# Nanobody variants against a DUF2147 domain-containing protein

Target, a DUF2147 domain-containing protein: MKPCSLPIAAASLLALCWPAAASAEPYYGLWRNPKDSVRVRTHPCGARLCGTVEWANDKAKADAREGGTENLVGTELFRDFRPGKNDIWRGKVFVPDMNKTFSGTLTVTDGGGTLRARGCLFAGVGCKSQYWTRIDEAAPR

Starting nanobody, numbered sequentially along the chain: QLQLVESGGGLVQAGGSMRLSCAASRNTAGMIVGWHRQAPGKQRELVAKILFNVTLYADSVKGRFTISRDNTKNTVYLQMNSLKVEDTAVYYCAASDGYDSLSYWGQGTQVTVSS

In silico complex, binder last:
Amino acid sequence: MKPCSLPIAAASLLALCWPAAASAEPYYGLWRNPKDSVRVRTHPCGARLCGTVEWANDKAKADAREGGTENLVGTELFRDFRPGKNDIWRGKVFVPDMNKTFSGTLTVTDGGGTLRARGCLFAGVGCKSQYWTRIDEAAPR
Amino acid sequence: QLQLVESGGGLVQAGGSMRLSCAASRNTAGMIVGWHRQAPGKQRELVAKILFNVTLYADSVKGRFTISRDNTKNTVYLQMNSLKVEDTAVYYCAASDGYDSLSYWGQGTQVTVSS
């Protein structure tokens, strides 16, 4: 985040204001899919945002193995997301059951409680959204 | 509730071709739809599946089988070419919502490949 500081009236006005980068903090956490068959931890991956499977039920693990993913836990489902316009993050979504990576977007809504993951093959074709729910990770109990 | 009905099975000579159909009782857009098979004394195994226009095949059928879908008829097809005796099995149509735990299965259609 850079403050604007302008010198007075110079032909070489060089102080440039960059738009503030969208904060990744609301995007970090643990999320469950609608059926709670997979739980994904969103985390930094370099300067990007990624999501790695932390837990999955037996059905989800079996479906992933059928598609060629032997170890679903530890697999990155959300890959290399970077901030875009209107606080929409863009990156790739891996679907283990089909062994296929889609272009995708992530958006946090409902005061931080919902992560909308949308994947498309291309330009409005083959699109699907899922709404993941944040799992509360308050202090140890 | 989703119902799936397989058709097109029967007897065919090795080297022949056959097309299976899976008619769905409603639109399956956005679902993974596919075919599994079970030969006598063996576990059920994946044959092929499709999500939109993305396909996945078992290694044993690649290059011989083609899965396709016609969304206007809510139907998924399995074109089976260069059939082998080891392709003999009951073929089941199945559909799921991807990451969700819901699965729907048809009753199966017998395919028998004679030498």
């Amino acid at each position: 985040m850079k403050p604007c500081s302008l010198p007075i009236a110079a032909a070489s006005l060089l102080a440039l204001c960059w738009p503030a980068a969208a904060s990744a903090e609301p995007y970090y956490g643990l999320w469950r899919n609608p059926k709670d068959s997979v739980r994904v931890r969103t985390h930094p991956c370099g300067a990007r945002l990624c999501g790695t499977v932390e837990w999955a039920n037996d059905k989800a693990k079996a479906d992933a193995r059928e598609g060629g993913t032997e170890n679903l836990v530890g697999t990155e489902l959300f890959r290399d997301f970077r901030p875009g316009k209107n606080d929409i993050w863009r990156g790739k979504v891996f679907v283990p059951d089909m062994n296929k990576t889609f272009s995708g977007t992530l958006t946090v809504t409902d005061g931080g409680g919902t992560l909308r993951a949308r994947g498309c093959l291309f330009a409005g074709v083959g699109c699907k959204s899922q709404y993941w729910t944040r799992i509360d990770e308050a202090a140890p109990r | 509730q989703l119902q799936l009905v397989e058709s097109g099975g029967g007897l065919v000579q090795a080297g022949g071709s056959m097309r299976l159909s899976c008619a769905a009782s409603r639109n399956t857009a956005g679902m993974i739809v596919g075919w599994h098979r079970q030969a006598p004394g063996k576990q059920r195994e994946l044959v092929a599946k499709i999500l939109f226009n993305v396909t996945l095949y078992a290694d044993s059928v690649k290059g011989r089988f083609t899965i396709s879908r016609d969304n206007t008829k809510n139907t998924v097809y399995l074109q089976m070419n260069s059939l082998k005796v080891e392709d003999t099995a009951v073929y089941y149509c199945a559909a799921s919502d991807g990451y969700d735990s819901l699965s729907y299965w048809g009753q199966g259609t017998q395919v028998t490949v004679s030498s």

All structures and binding effects here are computed; none was measured.

## K49D/V54D

What happens when two CDR2 residues become aspartate?

Prediction: The modelled interaction gets much weaker. Binder Lys49 originally forms a salt bridge with target Glu66, while binder Val54 lies against target Met98, Lys100 and Leu121. The mutant cannot be placed reliably, but charge repulsion and lost hydrophobic packing are plausible causes.

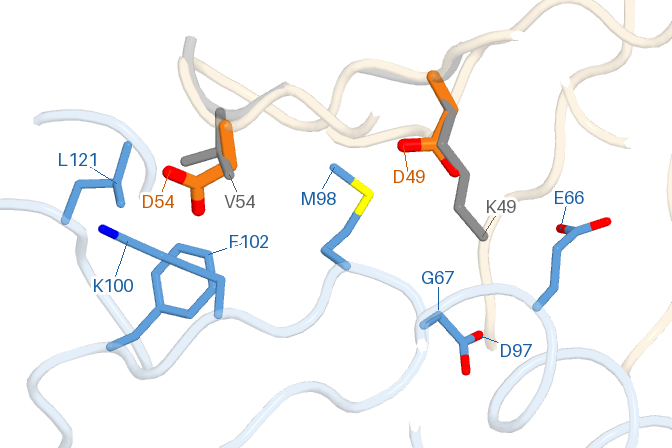
K49D/V54D overlaid on the earlier pose, with old side chains gray, new ones orange and target residues, including Glu66 and Met98, blue. Each close-up shows one of several predicted models, with close polar atoms joined by dashes; only those that persist from model to model count as bonds in the text.

## F52G/Y99F

How does removing a CDR2 ring and a CDR3 hydroxyl affect binding?

Prediction: The pair is expected to reduce affinity. Binder residue 52 loses contact with target Gly126. Binder residue 99 leaves target Leu77, Val95 and Pro96 for Val93 and Gln130, and its backbone hydrogen bond to target Ser37 disappears. Either change could be responsible.

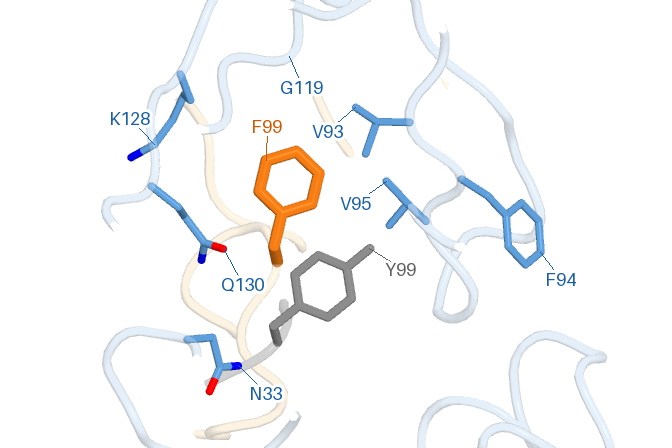
Y99F with target Val93, Val95 and Gln130.

## S101E

Does glutamate suit this CDR3 position?

Prediction: Modelled affinity is lower. The serine only grazes target Lys35 and Lys59, whereas the glutamate rests against Lys35 without a salt bridge. It may pay for shedding water without gaining a charge pair.

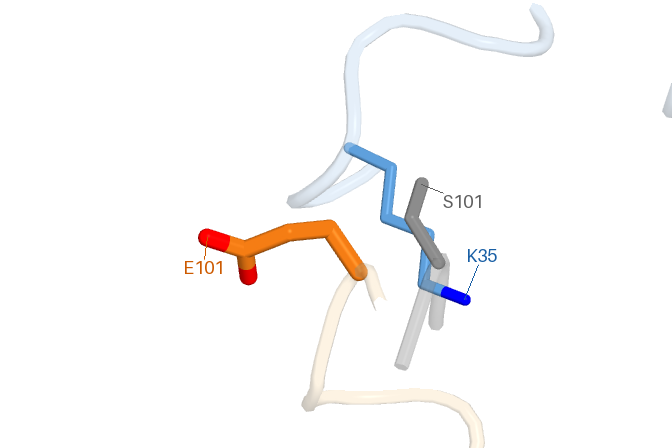
S101E beside target Lys35, with the old binder overlaid on the new pose.

## I50L/G98Y

What follows from leucine in CDR2 and another tyrosine in CDR3?

Prediction: The modelled interface deteriorates. Binder residue 50 still only brushes target Met98. The new tyrosine reaches target Val95, Lys128 and Gln130, but binder Asp97 loses its backbone hydrogen bond to target Lys128. Replacing glycine may distort the loop, though neither change is tested alone.

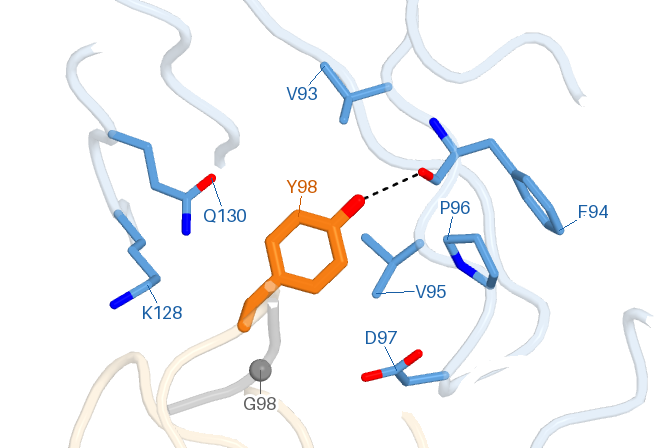
G98Y with target Val95, Lys128 and Gln130.

## I50E/S103M

How does the binder respond to glutamate in CDR2 and methionine in CDR3?

Prediction: Its computed affinity is far lower, and no dependable binding geometry emerges. Binder Ile50 and Ser103 originally just skim target Met98 and Lys59, respectively, so contacts explain little. A charge at position 50 might disturb the nanobody's own packing.

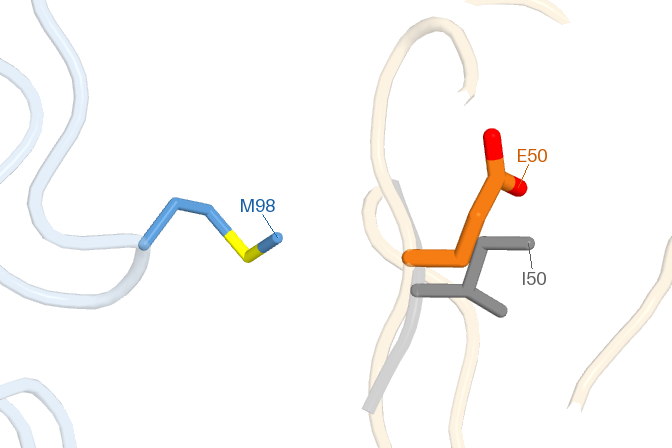
I50E with target Met98.

## L51I/V54W

What does reshaping two hydrophobic CDR2 side chains do?

Prediction: The modelled interaction gets weaker. Binder residue 51 keeps its contact with target Met98, while the tryptophan trades Met98 for target Phe102. The backbone hydrogen bond from binder Asp97 to target Lys128 also goes, suggesting a shifted fit.

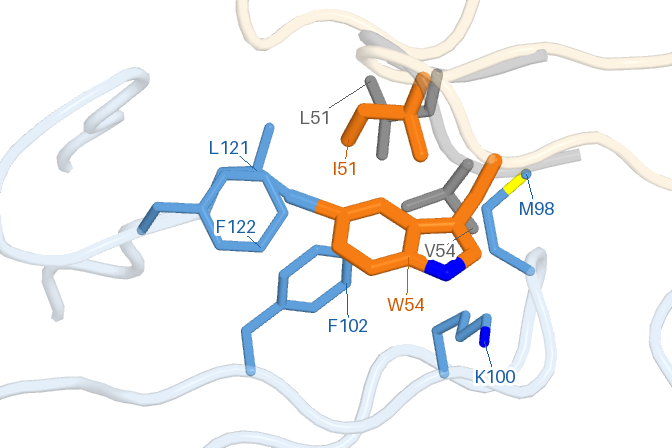
L51I/V54W with target Met98, Phe102 and Leu121.

## F52S/S101F

What if CDR2 gives up a phenylalanine and CDR3 receives one?

Prediction: This is expected to reduce affinity sharply. In the incumbent, binder Phe52 meets target Gly126 and binder Ser101 makes only glancing contact. The mutant's placement is uncertain, so lost packing and CDR3 crowding are only possibilities.

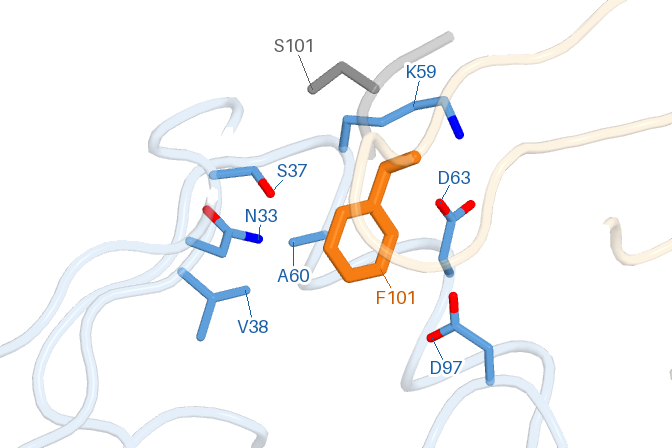
S101F overlaid on the earlier pose, with target Ser37, Lys59 and Asp63.

## N53T/S103Q

What do polar swaps in CDR2 and CDR3 do?

Prediction: Modelled affinity is essentially unchanged, and the starting design remains the incumbent. Binder residue 53 stays at the fringe of target Leu121. The longer glutamine lies more closely against target Lys59 than serine does, with no evident net benefit.

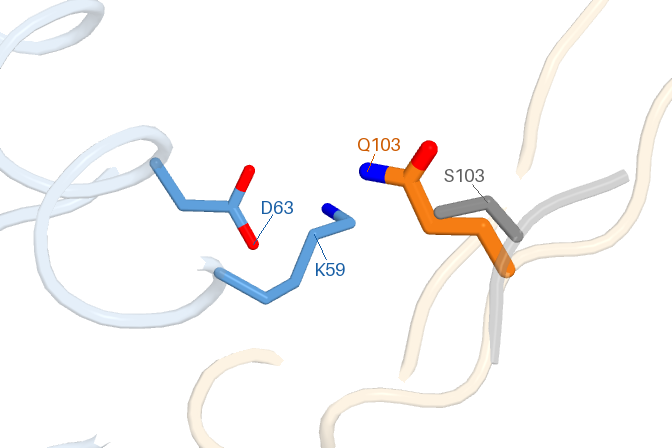
S103Q with target Lys59 and Asp63.

## G98N/Y99Q

How do adjacent amide side chains fare in CDR3?

Prediction: The modelled interface deteriorates severely, leaving no trustworthy placement. Glutamine probably cannot replace binder Tyr99's ring against target Leu77, Val95 and Pro96, and asparagine may restrict the loop where glycine allows it to bend.

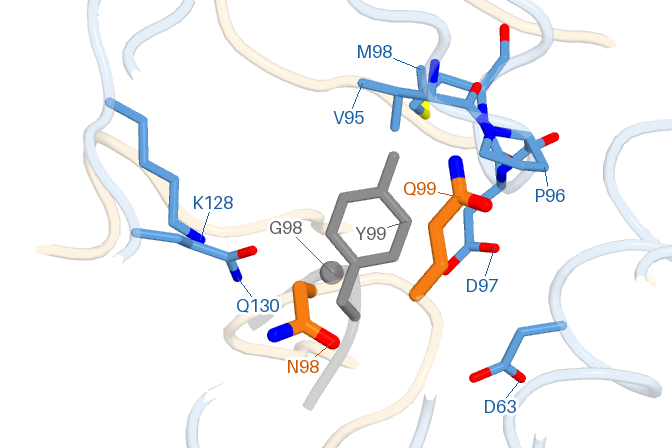
G98N/Y99Q overlaid on the earlier pose, with target Val95, Pro96 and Asp97.

## G30D/L102D

What comes of adding an aspartate to both CDR1 and CDR3?

Prediction: The modelled interface improves, and this mutant becomes the incumbent. Binder Asp102 forms a salt bridge with target Lys35, which leucine merely leans against. Binder residue 30 keeps its backbone hydrogen bond to target Lys128, while binder Asp97 loses its own. The new charge pair is a likely contributor, but the changes are not separated.

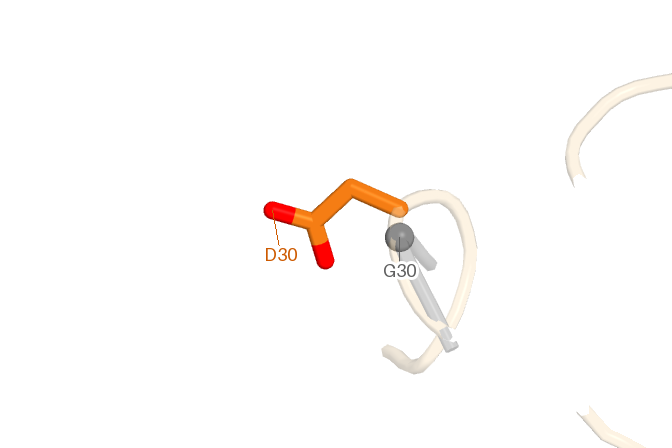
G30D, with no target residue near enough to draw.

## S101E with G30D/L102D

How does glutamate at position 101 fare in the new incumbent?

Prediction: It is expected to reduce affinity here too. Glutamate presses against target Ser37 and Lys59 and hydrogen bonds to Asn57, all of which serine only grazes. These gains do not explain the result, though again the charge finds no salt bridge.

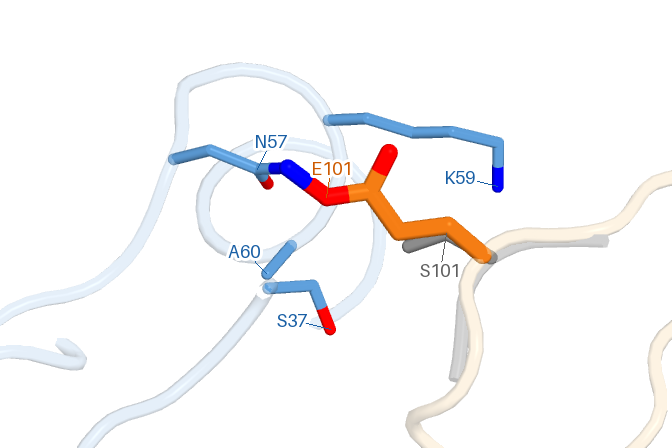
S101E with target Ser37, Asn57 and Lys59.

## I50V/L56V

What happens when two CDR2 side chains become valine?

Prediction: Computed affinity is lower. Binder residue 50 still brushes target Met98 and residue 56 still rests on it, so contacts offer no clear cause. The shorter side chains may fill space less well.

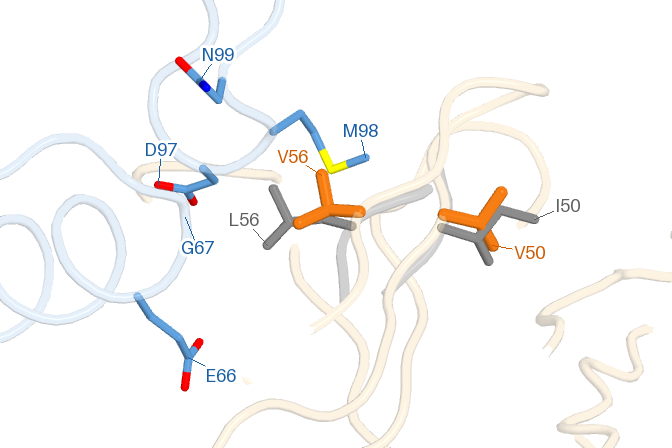
I50V/L56V with target Gly67 and Met98.

## L56R/S101E

What follows from combining a CDR2 arginine with the CDR3 glutamate?

Prediction: The modelled interaction gets far weaker. Arginine keeps leucine's contact with target Met98, reaches Asn99 and hydrogen bonds to the Gly67 backbone, while glutamate bonds to target Asn57. The drop exceeds that of S101E alone, suggesting that a charge at binder position 56 costs more than its contacts return.

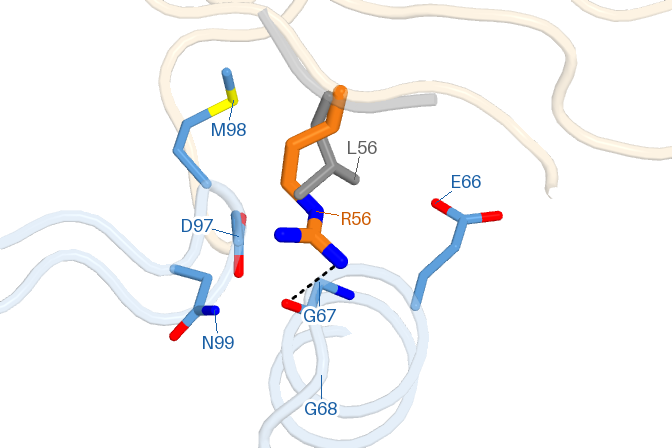
L56R with target Gly67, Met98 and Asn99.

## L56K/D102G

How do lysine in CDR2 and glycine in CDR3 affect binding?

Prediction: Together they are expected to reduce affinity. Binder residue 56 moves from target Met98 to Gly67, and the salt bridges from binder Asp102 to target Lys35 and from binder Asp97 to target Lys128 vanish. Any of these losses could contribute.

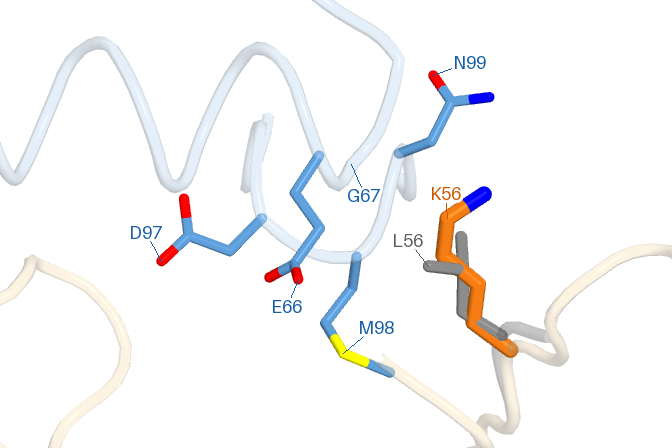
L56K with target Gly67 and Met98.

## F52Y/T55W

Do tyrosine and tryptophan suit CDR2?

Prediction: Modelled affinity is much lower. Binder residue 52 keeps target Leu121 and Gly126 but loses Cys127, and tryptophan, like threonine, hardly reaches the target. Binder Val54 leaves target Met98 and binder Asp30 loses its bond to target Lys128, so added bulk may shift the fit.

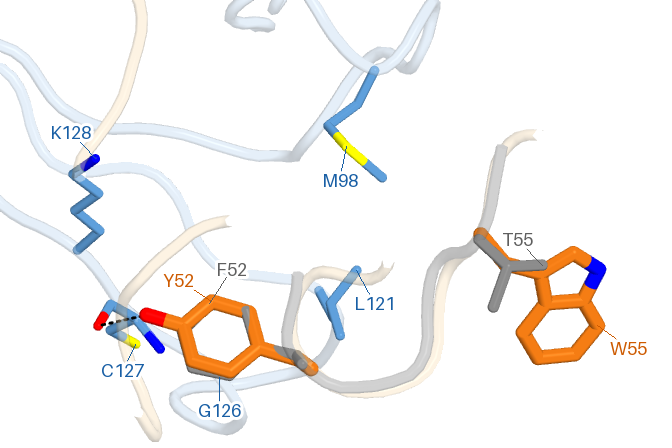
F52Y/T55W with target Met98, Leu121, Gly126 and Cys127.

## N53E/D97G

What if CDR2 receives an acidic residue and CDR3 gives one up?

Prediction: This is expected to enhance affinity, and both changes join the incumbent. Binder Glu53 lies against target Leu121, where asparagine has no lasting contact. Binder residue 97 exchanges its salt bridge to target Lys128 for a backbone hydrogen bond. Extra packing or a freer backbone could account for the gain.

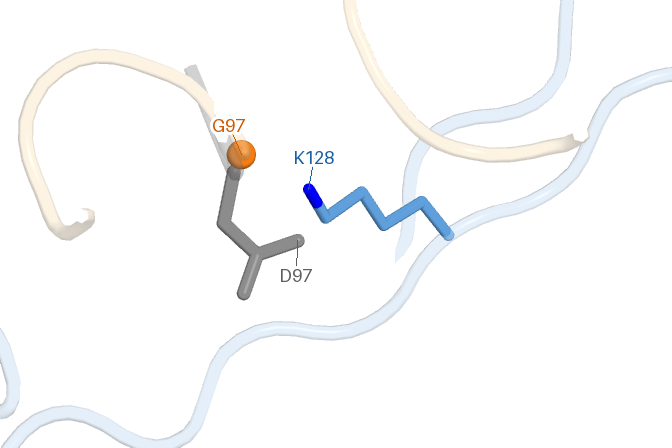
D97G with target Lys128.

## D100S

What does serine do at this CDR3 position?

Prediction: Computed affinity stays about level, so the incumbent stands. Aspartate lies against target Asn33, Pro34 and Gln130, whereas serine hydrogen bonds to target Asp63 and the Lys59 backbone. Binder Tyr99 gains hydrogen bonds while binder Ser103 loses its bond to target Lys59, and the effects may cancel.

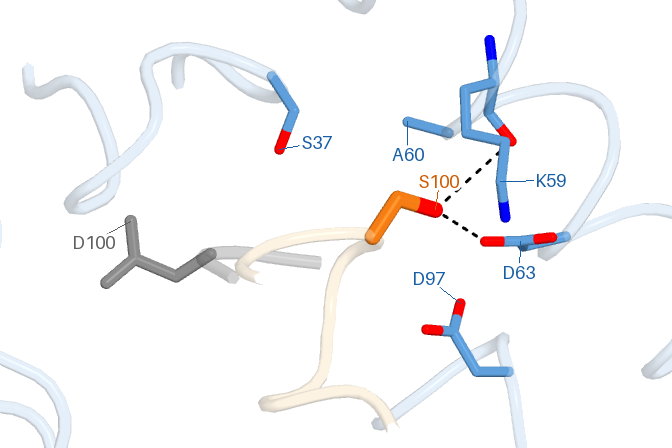
D100S with target Lys59, Ala60 and Asp63, the old binder overlaid on the new pose.

## D100G

What does glycine do at the same position?

Prediction: The modelled interaction gets stronger, making this mutant the incumbent. Glycine gives up aspartate's packing and only skims the target. However, binder Tyr99 trades packing against target Val38 and Asp97 for Val95 and a hydrogen bond to the Phe94 backbone. Glycine may let the tyrosine settle without sacrificing binder Ser103's bond, as serine does.

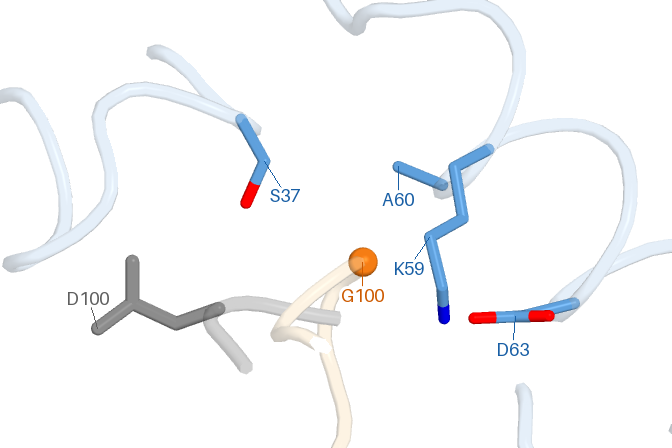
D100G with target Ser37, Lys59 and Asp63, the old binder overlaid on the new pose.

## G30D/N53E/D97G/D100G/L102D

The best design carries these five changes, and its predicted affinity is far higher than the starting nanobody's.

Final sequence: QLQLVESGGGLVQAGGSMRLSCAASRNTADMIVGWHRQAPGKQRELVAKILFEVTLYADSVKGRFTISRDNTKNTVYLQMNSLKVEDTAVYYCAASGGYGSDSYWGQGTQVTVSS

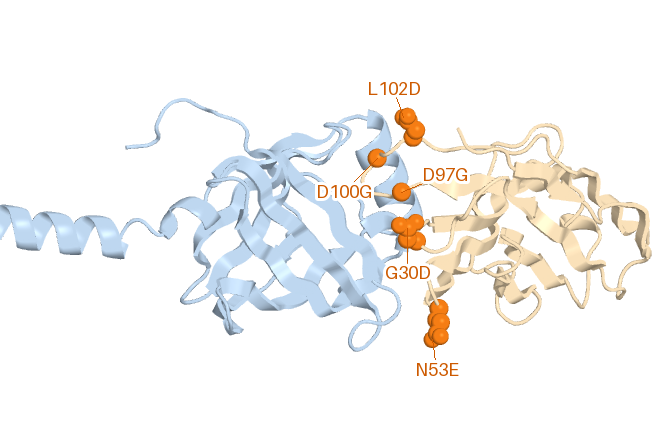
The final complex, with the target pale blue, the binder pale orange and side chains that differ from the start as orange spheres.

The predictions favor a hydrophobic CDR2 face, with binder Leu51, Phe52, Val54 and Leu56 covering target Met98, Phe102, Gly126 and Cys127. They also favor matched charges: binder Lys49 against target Glu66, and binder Asp102 against target Lys35. In CDR3, the preferred arrangement is binder Tyr99 against target Leu77, Val95 and Pro96, flanked by glycines at 97, 98 and 100, with small polar residues at 101 and 103 beside target Lys59. Binder positions 30 and 97 hold target Lys128 through their backbones.

The clearest thing to avoid is glutamate at binder position 101. Less certainly, since the changes come in pairs, the predictions disfavor replacing binder Ile50, Phe52, Gly98 or Tyr99, reversing the charge at 49, putting charges at 54 or 56, and adding tryptophan at 54 or 55.